Mutations in a minibinder against a Bacillales RimJ/RimL family N-acetyltransferase

Target sequence: MDYRVLTSEDAEEYLRIRLESLKLNPEAFASNYEDKVAEEDALNKTAIRLKPTNFSFTMGAFDGDALVSVVTFMRESPSKMMHKGSIFAVFTTPSYRGKGIAKALFKELLKKLDEVEGLEQIMLTVVSSNQSAVKLYESLGFESFGTEKNAMKVDGSYYDEDYMMMFLK

Starting binder, 65 residues: SPGDSPETRGFKALRRGRYERFLAFLEELRRQVRELIESGASEEAVRDKVIELLSYYYNYTEFPP

Folding the sequences together gives this model.
């Protein structure tokens, strides 16, 4: 398993796994599958988005050439808030789940975040009923600090979201 | 909103704040592009700043609150 920061060259594989994630876990993401499928110029937009900047980057786990697990980091932009950042779009292809890949990817992410000068804390949201993900984040050092009731409504069903954070230093 | 709990109002305020900060920093990046052009910066420097702006915009639209 190869763990690395994605670049614009990874846009095709990223778009493929992003579409998979939106189709399989619509309750986990605010974006929806149908809009992403219909999005004009999606590949070029993905390539631009993946380029690492001072404020964001995406990491992935590769089995050979296949991208199987992803995570995105975004730093807060106001100067008074740049000690903080957020994690988005965590997903592992189902056939690769339960193998410690997501935990290993997150550990590599944390190593990269240690290199980010002045970054002190990160947060994420996770569907409250996804106890496997909640336990993963707890094992990495995240703690819940709030729950948003009915954060998402998908096909008539409501999903609560836990807000979790960890200090890096 | 009188129908919302205090917790719900808090989460709505957090999302509004994120949107406002997004717009403010997007405008700051646009200002930086204009300043580079006006100061005669290289085509490469201007192009890199435009890409940074577009990356910031597309990351926000990909992961809306």
């Amino acid at each position: 398993m190869d763990y690395r920061v994605l670049t614009s060259e990874d846009a095709e594989e990223y778009l493929r796994i992003r579409l998979e994630s939106l189709k399989l876990n619509p309750e986990a993401f605010a974006s929806n599958y149908e809009d992403k499928v219909a999005e004009e110029d999606a590949l070029n937009k993905t390539a631009i988005r993946l380029k690492p900047t001072n404020f964001s980057f995406t990491m992935g786990a590769f089995d050979g050439d296949a991208l199987v697990s992803v995570v995105t980091f975004m730093r807060e932009s106001p100067s008074k808030m740049m000690h903080k950042g957020s994690i988005f779009a965590v997903f592992t292809t189902p056939s690769y789940r339960g193998k410690g890949i997501a935990k290993a990817l997150f550990k590599e992410l944390l190593k990269k975040l240690d290199e980010v000068e002045g970054l002190e804390q990160i947060m994420l949201t996770v569907v409250s009923s996804n106890q496997s993900a909640v336990k993963l984040y707890e094992s990495l050092g995240f703690e819940s600090f709030g729950t948003e009731k009915n954060a998402m409504k998908v096909d008539g069903s409501y999903y609560d979201e836990d807000y979790m954070m960890m200090f890096l230093k | 909103s009188p129908g919302d709990s205090p917790e719900t109002r808090g989460f709505k305020a957090l999302r509004r704040g994120r949107y406002e900060r997004f717009l403010a920093f997007l405008e700051e990046l646009r200002r930086q592009v204009r300043e580079l052009i006006e100061s005669g910066a290289s085509e490469e420097a201007v192009r890199d700043k435009v890409i940074e702006l577009l990356s910031y915009y597309y990351n926000y639209t990909e992961f809306p609150p």

The binder met the acetyltransferase with two helices. Helix 1 lay against target strand residues Thr147, Glu148 and Tyr163 and the loop from Glu76 to Met81. Helix 2 ran along the target helix bearing Lys45, Ile48 and Arg49 and ended near a pocket lined by Arg18, Thr72, Phe88 and Ala89. All structures and changes in binding described here were computed, and none was measured. Mutations refer to the binder, and each design was compared with its parent, the best design up to that point.

The first design carried Tyr56Thr in helix 2, where the tyrosine had rested against target Ser77 and hydrogen-bonded to it. It was predicted to bind more weakly. Thr56 made no lasting contact, and binder Asn59 lost its hydrogen bond to the backbone of target Arg49. Threonine retains a hydroxyl but was probably too short to reach the loop.

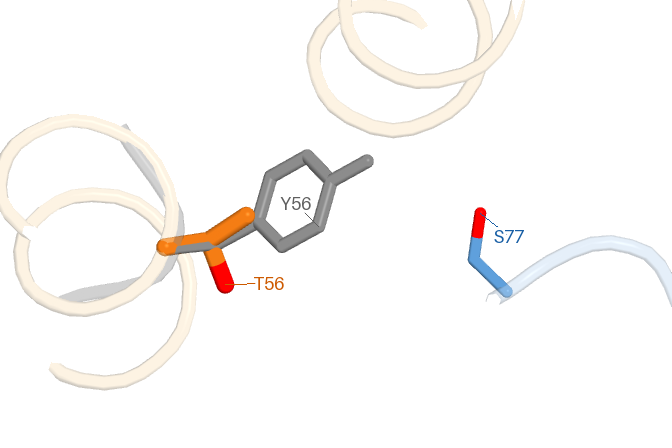
Tyr56Thr beside target Ser77, with the old side chain in gray, the new one in orange and target residues in blue. Only one of the repeated predictions is pictured each time, with dashes for its possible hydrogen bonds; the text follows the consensus of the predictions, so the two can differ.

Arg15His, in helix 1, replaced an arginine that formed a salt bridge with target Glu148. The modelled interaction got weaker. His15 lay against target Tyr163 instead, and binder Thr8 picked up contacts with Thr147 and Glu148 as binder Phe11 lost them. These apparently did not make up for the charge pair, which a shorter, mostly neutral histidine is poorly suited to form.

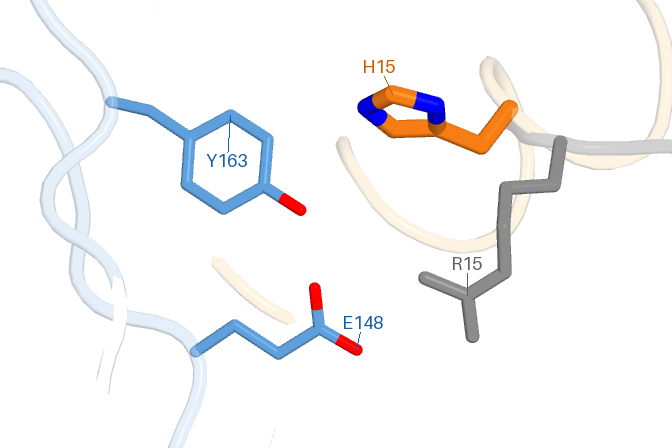
Arg15His with target Glu148 and Tyr163.

Phe11Asn + Arg21Phe altered both patches touched by helix 1. Phe11 had covered target Thr147, Glu148 and Tyr163, while Arg21 had paired with Glu76 and leaned on Pro78 and Met81. This was a far poorer predicted binder, and it could not be placed reliably on the target. Losing either the aromatic surface or the charge pair could have been responsible.

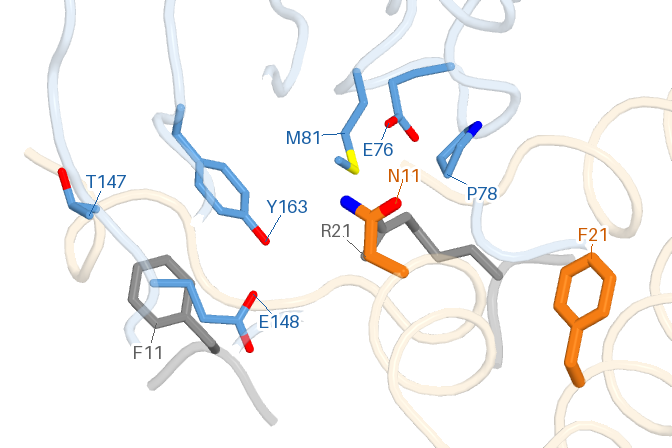
Phe11Asn + Arg21Phe laid onto the parent's pose, with target Glu76, Pro78, Met81, Thr147, Glu148 and Tyr163.

Phe11Arg changed only the ring that sat on target Thr147, Glu148 and Tyr163. Predicted binding was weaker. Arg11 touched Glu148 alone and formed a salt bridge with it, while binder Arg15 lost its own. The design thus seemed to give up broad packing merely to move a charge pair from one arginine to another.

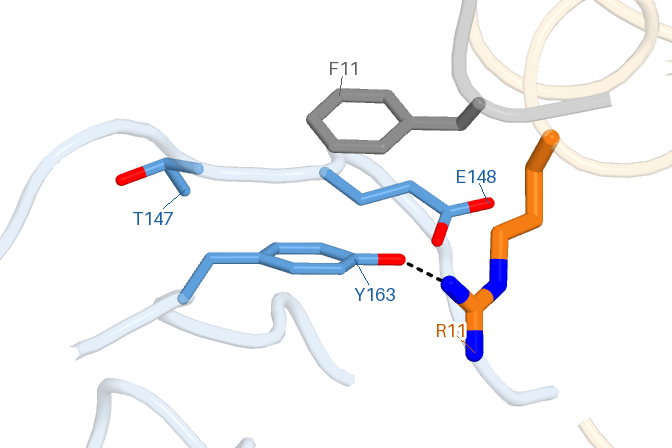
Phe11Arg with target Thr147, Glu148 and Tyr163.

Arg21Asp + Phe25Leu replaced the helix 1 arginine that contacted target Glu76, Pro78 and Met81, together with the ring lying on target Phe55 and Ser77. The modelled interaction became much weaker, with no dependable binding arrangement. An aspartate facing Glu76 would turn attraction into repulsion, a plausible cause, although the smaller leucine may also have contributed.

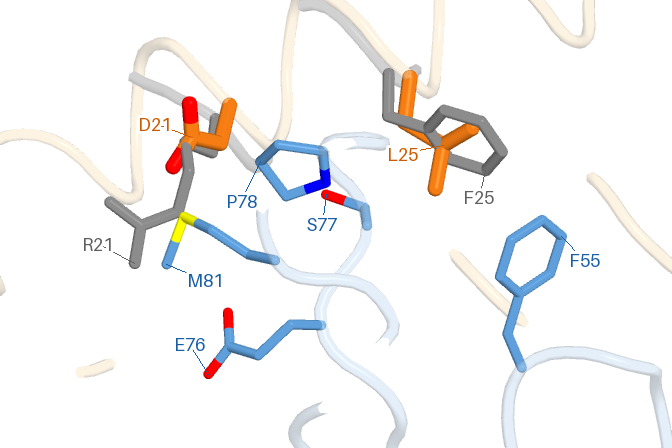
Arg21Asp + Phe25Leu with target Phe55, Glu76, Ser77, Pro78 and Met81.

In helix 2, Ser55Asn lengthened a residue that had only rested against target Ile48. The design was predicted to bind more tightly and became the parent. Asn55 hydrogen-bonded to the backbone of target Ile48, Arg49 and Lys51, although binder Asn59 gave up its bond to the Arg49 backbone. Backbone groups at the end of a helix often lack partners, and the amide probably reached ones that serine could not.

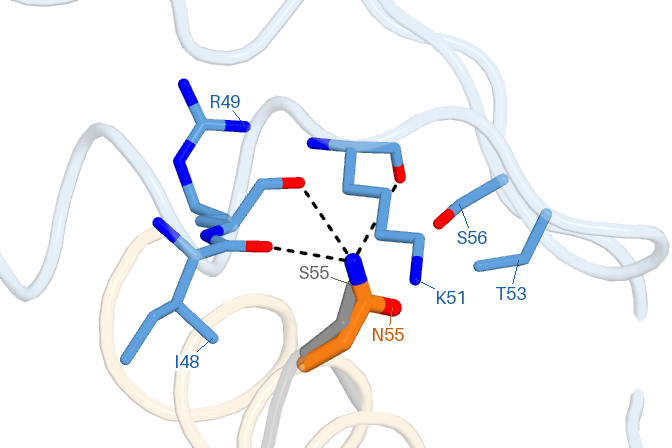
Ser55Asn with target Ile48, Arg49, Lys51, Thr53 and Ser56.

Phe63Tyr added a hydroxyl to the ring at the end of helix 2, which sat among target Arg18, Arg49, Thr72, Phe88 and Ala89. Predicted binding was about the same, and the parent was retained. Tyr63 kept those neighbors, added target Met74 and hydrogen-bonded to target Tyr14 and Thr72. Binder Asn59 shifted its bond from the Arg49 side chain to the backbone. The new bonds may only have repaid the cost of taking the hydroxyl out of water.

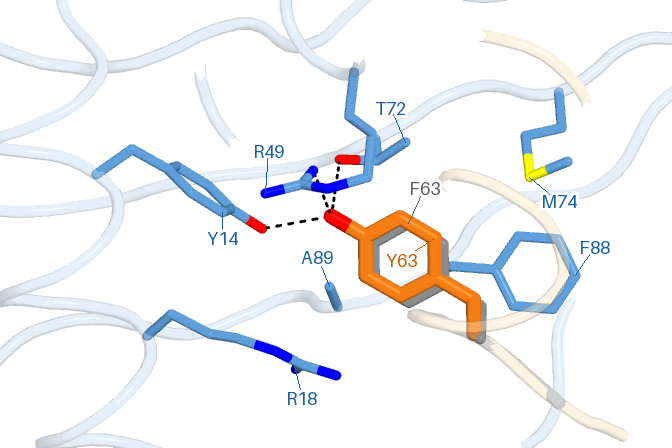
Phe63Tyr with target Tyr14, Arg18, Arg49, Thr72, Met74, Phe88 and Ala89.

Tyr58Gln exchanged the helix 2 ring that lay across target Lys45, Ile48 and Arg49 for a flexible amide. The design was predicted to bind far more weakly, and its position on the target was uncertain. Glutamine presumably could not supply the flat surface that tyrosine offered to isoleucine and the hydrocarbon stems of lysine and arginine.

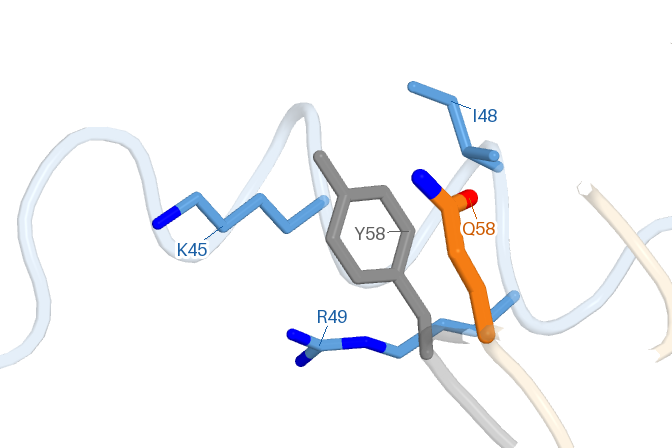
Tyr58Gln with target Lys45, Ile48 and Arg49.

Tyr58Trp put a larger aromatic group in place of the same tyrosine, facing target Lys45, Ile48 and Arg49. It too was a much poorer predicted binder and yielded no trustworthy complex. An aromatic ring alone was therefore not enough, and the two substitutions suggested a need for the particular size and shape of tyrosine.

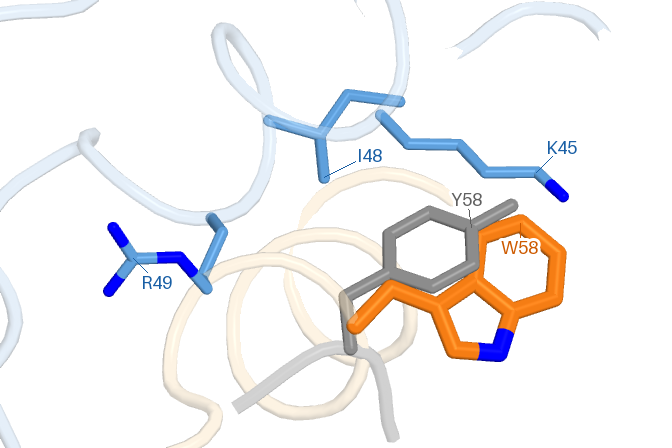
Tyr58Trp laid onto the parent's pose, with target Lys45, Ile48 and Arg49.

Phe63Met introduced a flexible nonpolar chain where the ring had contacted target Arg18, Arg49, Thr72, Phe88 and Ala89. The modelled interaction was essentially unchanged, and the mutation was not kept. Met63 touched only target Met74 and Phe88, and the backbone of binder Glu62 lost its bonds to Arg18 and Ser31. Gains elsewhere may have compensated: binder Asn55 bonded to target Ser56, binder Tyr56 reached Met74, and binder Asn59 regained the Arg49 backbone.

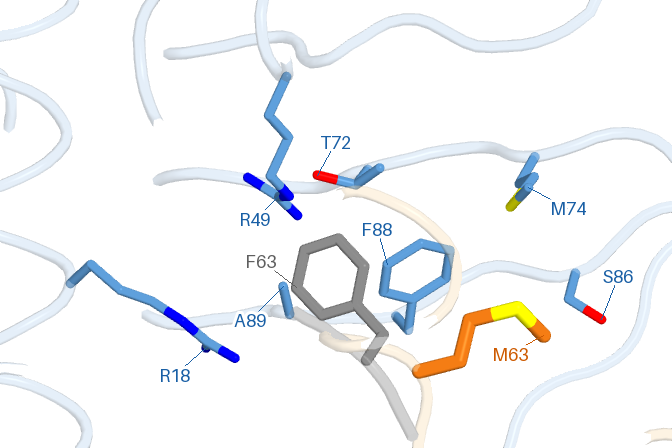
Phe63Met with target Arg18, Arg49, Thr72, Met74, Ser86, Phe88 and Ala89.

Glu62Asp shortened an acidic helix 2 residue by one carbon. The glutamate had formed salt bridges with target Arg18 and Lys36, lain against Arg18 and Arg49, and bonded through its backbone to Arg18 and Ser31. The design was predicted to bind much more weakly. Asp62 kept the backbone bonds and the Lys36 bridge and paired with Arg49, but its side chain no longer engaged Arg18. Reach seemed to matter even with the charge preserved, though the contacts did not fully explain so large a loss.

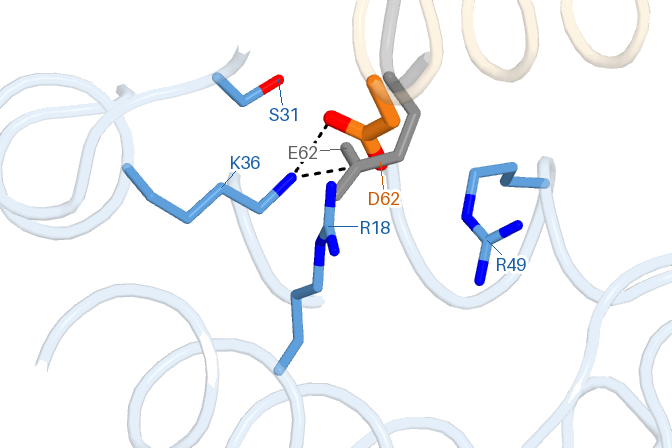
Glu62Asp with target Arg18, Ser31, Lys36 and Arg49.

Phe25His placed a smaller, more polar ring in helix 1, where phenylalanine had touched target Phe55 and Ser77. The modelled interaction got stronger, and this design became the parent. His25 contacted only Ser77, and binder Tyr56 lost its hold on that serine, so the local contacts did not account for the gain. Farther away, binder Glu7 met target Gly146 and bonded to the Thr147 backbone, and binder Thr8 bonded to the Lys149 backbone. Helix 1 may have settled differently against the strand.

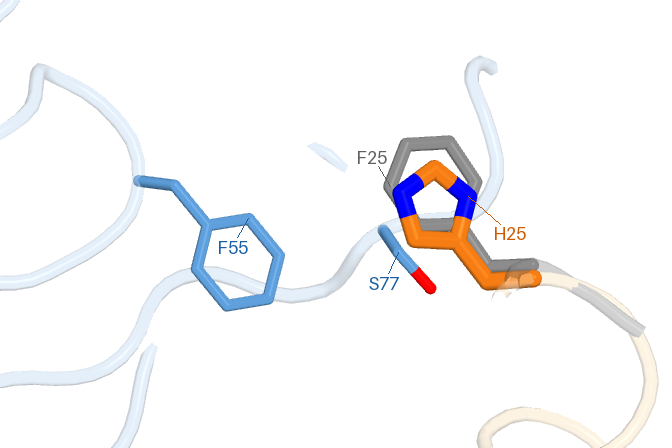
Phe25His with target Phe55 and Ser77.

Gln32Glu added a negative charge at a helix 1 position with no persistent target contact. It was neither a better nor a poorer predicted binder, and the parent stood. Glu32 also stayed clear of the target, which probably explained the lack of effect.

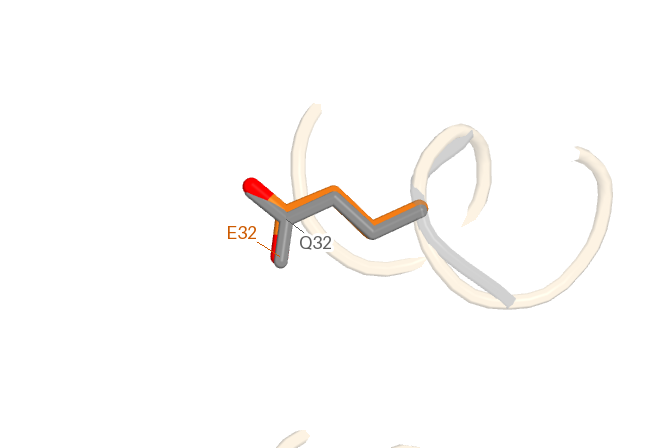
Gln32Glu, with no target residue close enough to be drawn.

Arg15His was then made in the current parent, where the arginine still paired with target Glu148. Once again the design was predicted to bind more weakly. His15 touched Glu148 and hydrogen-bonded to it, and binder Leu14 and Asn55 gained contacts with target Tyr163 and Ser56, respectively. However, binder Glu7 and Thr8 lost their recently acquired contacts. In both backgrounds, histidine appeared to be an inadequate substitute for the salt bridge.

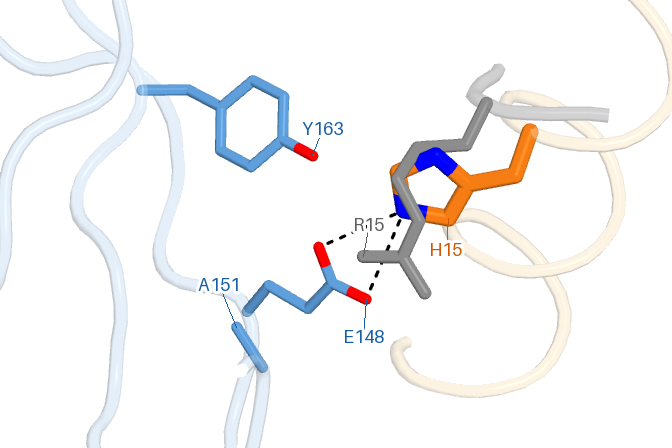
Arg15His with target Glu148, Ala151 and Tyr163.

Leu14Met + Pro64Val changed a helix 1 leucine that had no stable target contact and a proline, just past helix 2, that only grazed target Ala30 and Ser31. The result was a better predicted binder and became the parent. Met14 reached target Met123 and Tyr163, and Val64 settled against Met74 and Phe88. Binder Tyr56 recovered its bond to Ser77, while binder Thr8 lost the Lys149 backbone and binder Arg18 lost contact with Phe88. Both new residues covered nonpolar surface, a likely source of the gain, but neither was tested alone.

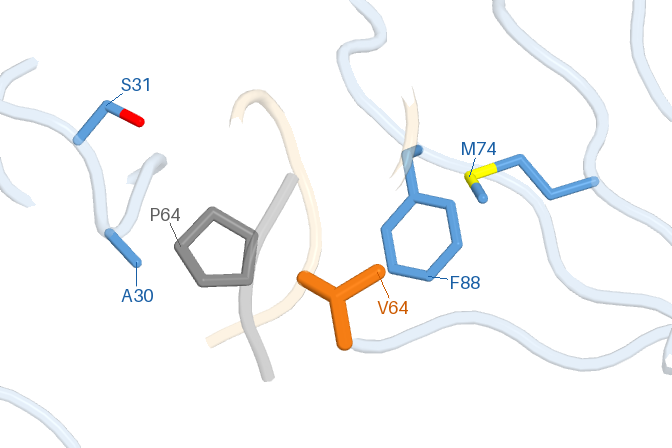
Pro64Val with target Ala30, Ser31, Met74 and Phe88.

Glu62Trp + Phe63Met replaced both the glutamate that bridged target Arg18 and Lys36 and the adjacent ring in the Phe88 pocket. The modelled interaction weakened. Trp62 spread over target Tyr14, Arg18, Lys36, Arg49, Phe88 and Ala89 but lacked the salt bridges and backbone bonds, while Met63 touched only Phe88. Among other shifts, binder Met14 left Met123 and binder Tyr56 traded Ser77 for Met74. Because Phe63Met had been neutral in an earlier parent, losing the glutamate was the likelier cause, though this was not isolated.

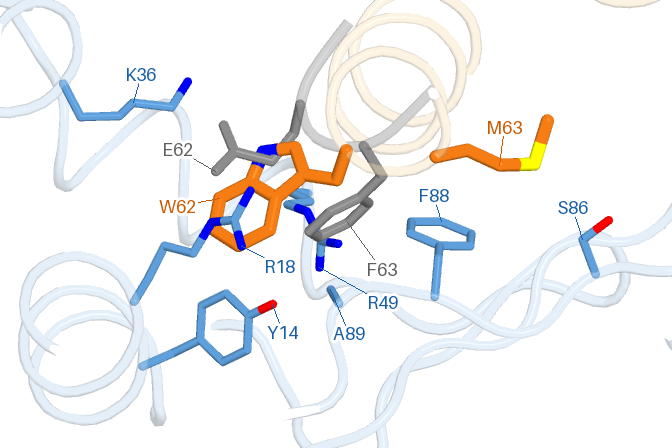
Glu62Trp + Phe63Met with target Tyr14, Arg18, Lys36, Arg49, Ser86, Phe88 and Ala89.

The best design overall carried Leu14Met + Phe25His + Ser55Asn + Pro64Val. It was predicted to bind far more tightly than the starting design, and its interface was modelled with confidence.

Final binder: SPGDSPETRGFKAMRRGRYERFLAHLEELRRQVRELIESGASEEAVRDKVIELLNYYYNYTEFVP

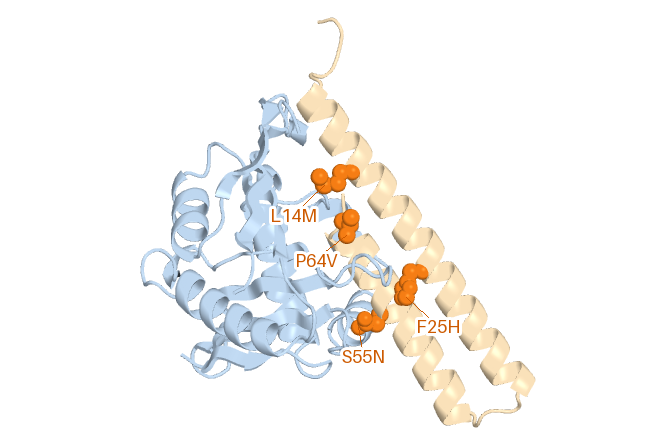
The final complex, with the target in pale blue, the binder in pale orange and the side chains that differ from the start as orange spheres.

Along binder helix 2, the predictions favored tyrosine at position 58 over the target's Lys45, Ile48 and Arg49, asparagine at 55 to bond with the nearby backbone, and glutamate at 62 to reach both Arg18 and Lys36. Tyrosine was preferred to threonine at 56, although its contact with target Ser77 came and went. Position 63 accepted phenylalanine, tyrosine or methionine. Asn59 bonded to target Arg49 and Ser56 but was never varied.

Along helix 1, they favored phenylalanine at 11 on the target surface around Thr147 and Tyr163, arginine at 15 opposite Glu148, and histidine over phenylalanine at 25. Arginine at 21, opposite target Glu76, also appeared worth keeping, although it was changed only alongside other residues. Methionine at 14 and valine at 64, in the binder's tail, were favored as a pair on nonpolar patches at either end of the site. The predictions argued against resizing Tyr58, shortening Glu62, and trading an established salt bridge or aromatic contact for other contacts nearby.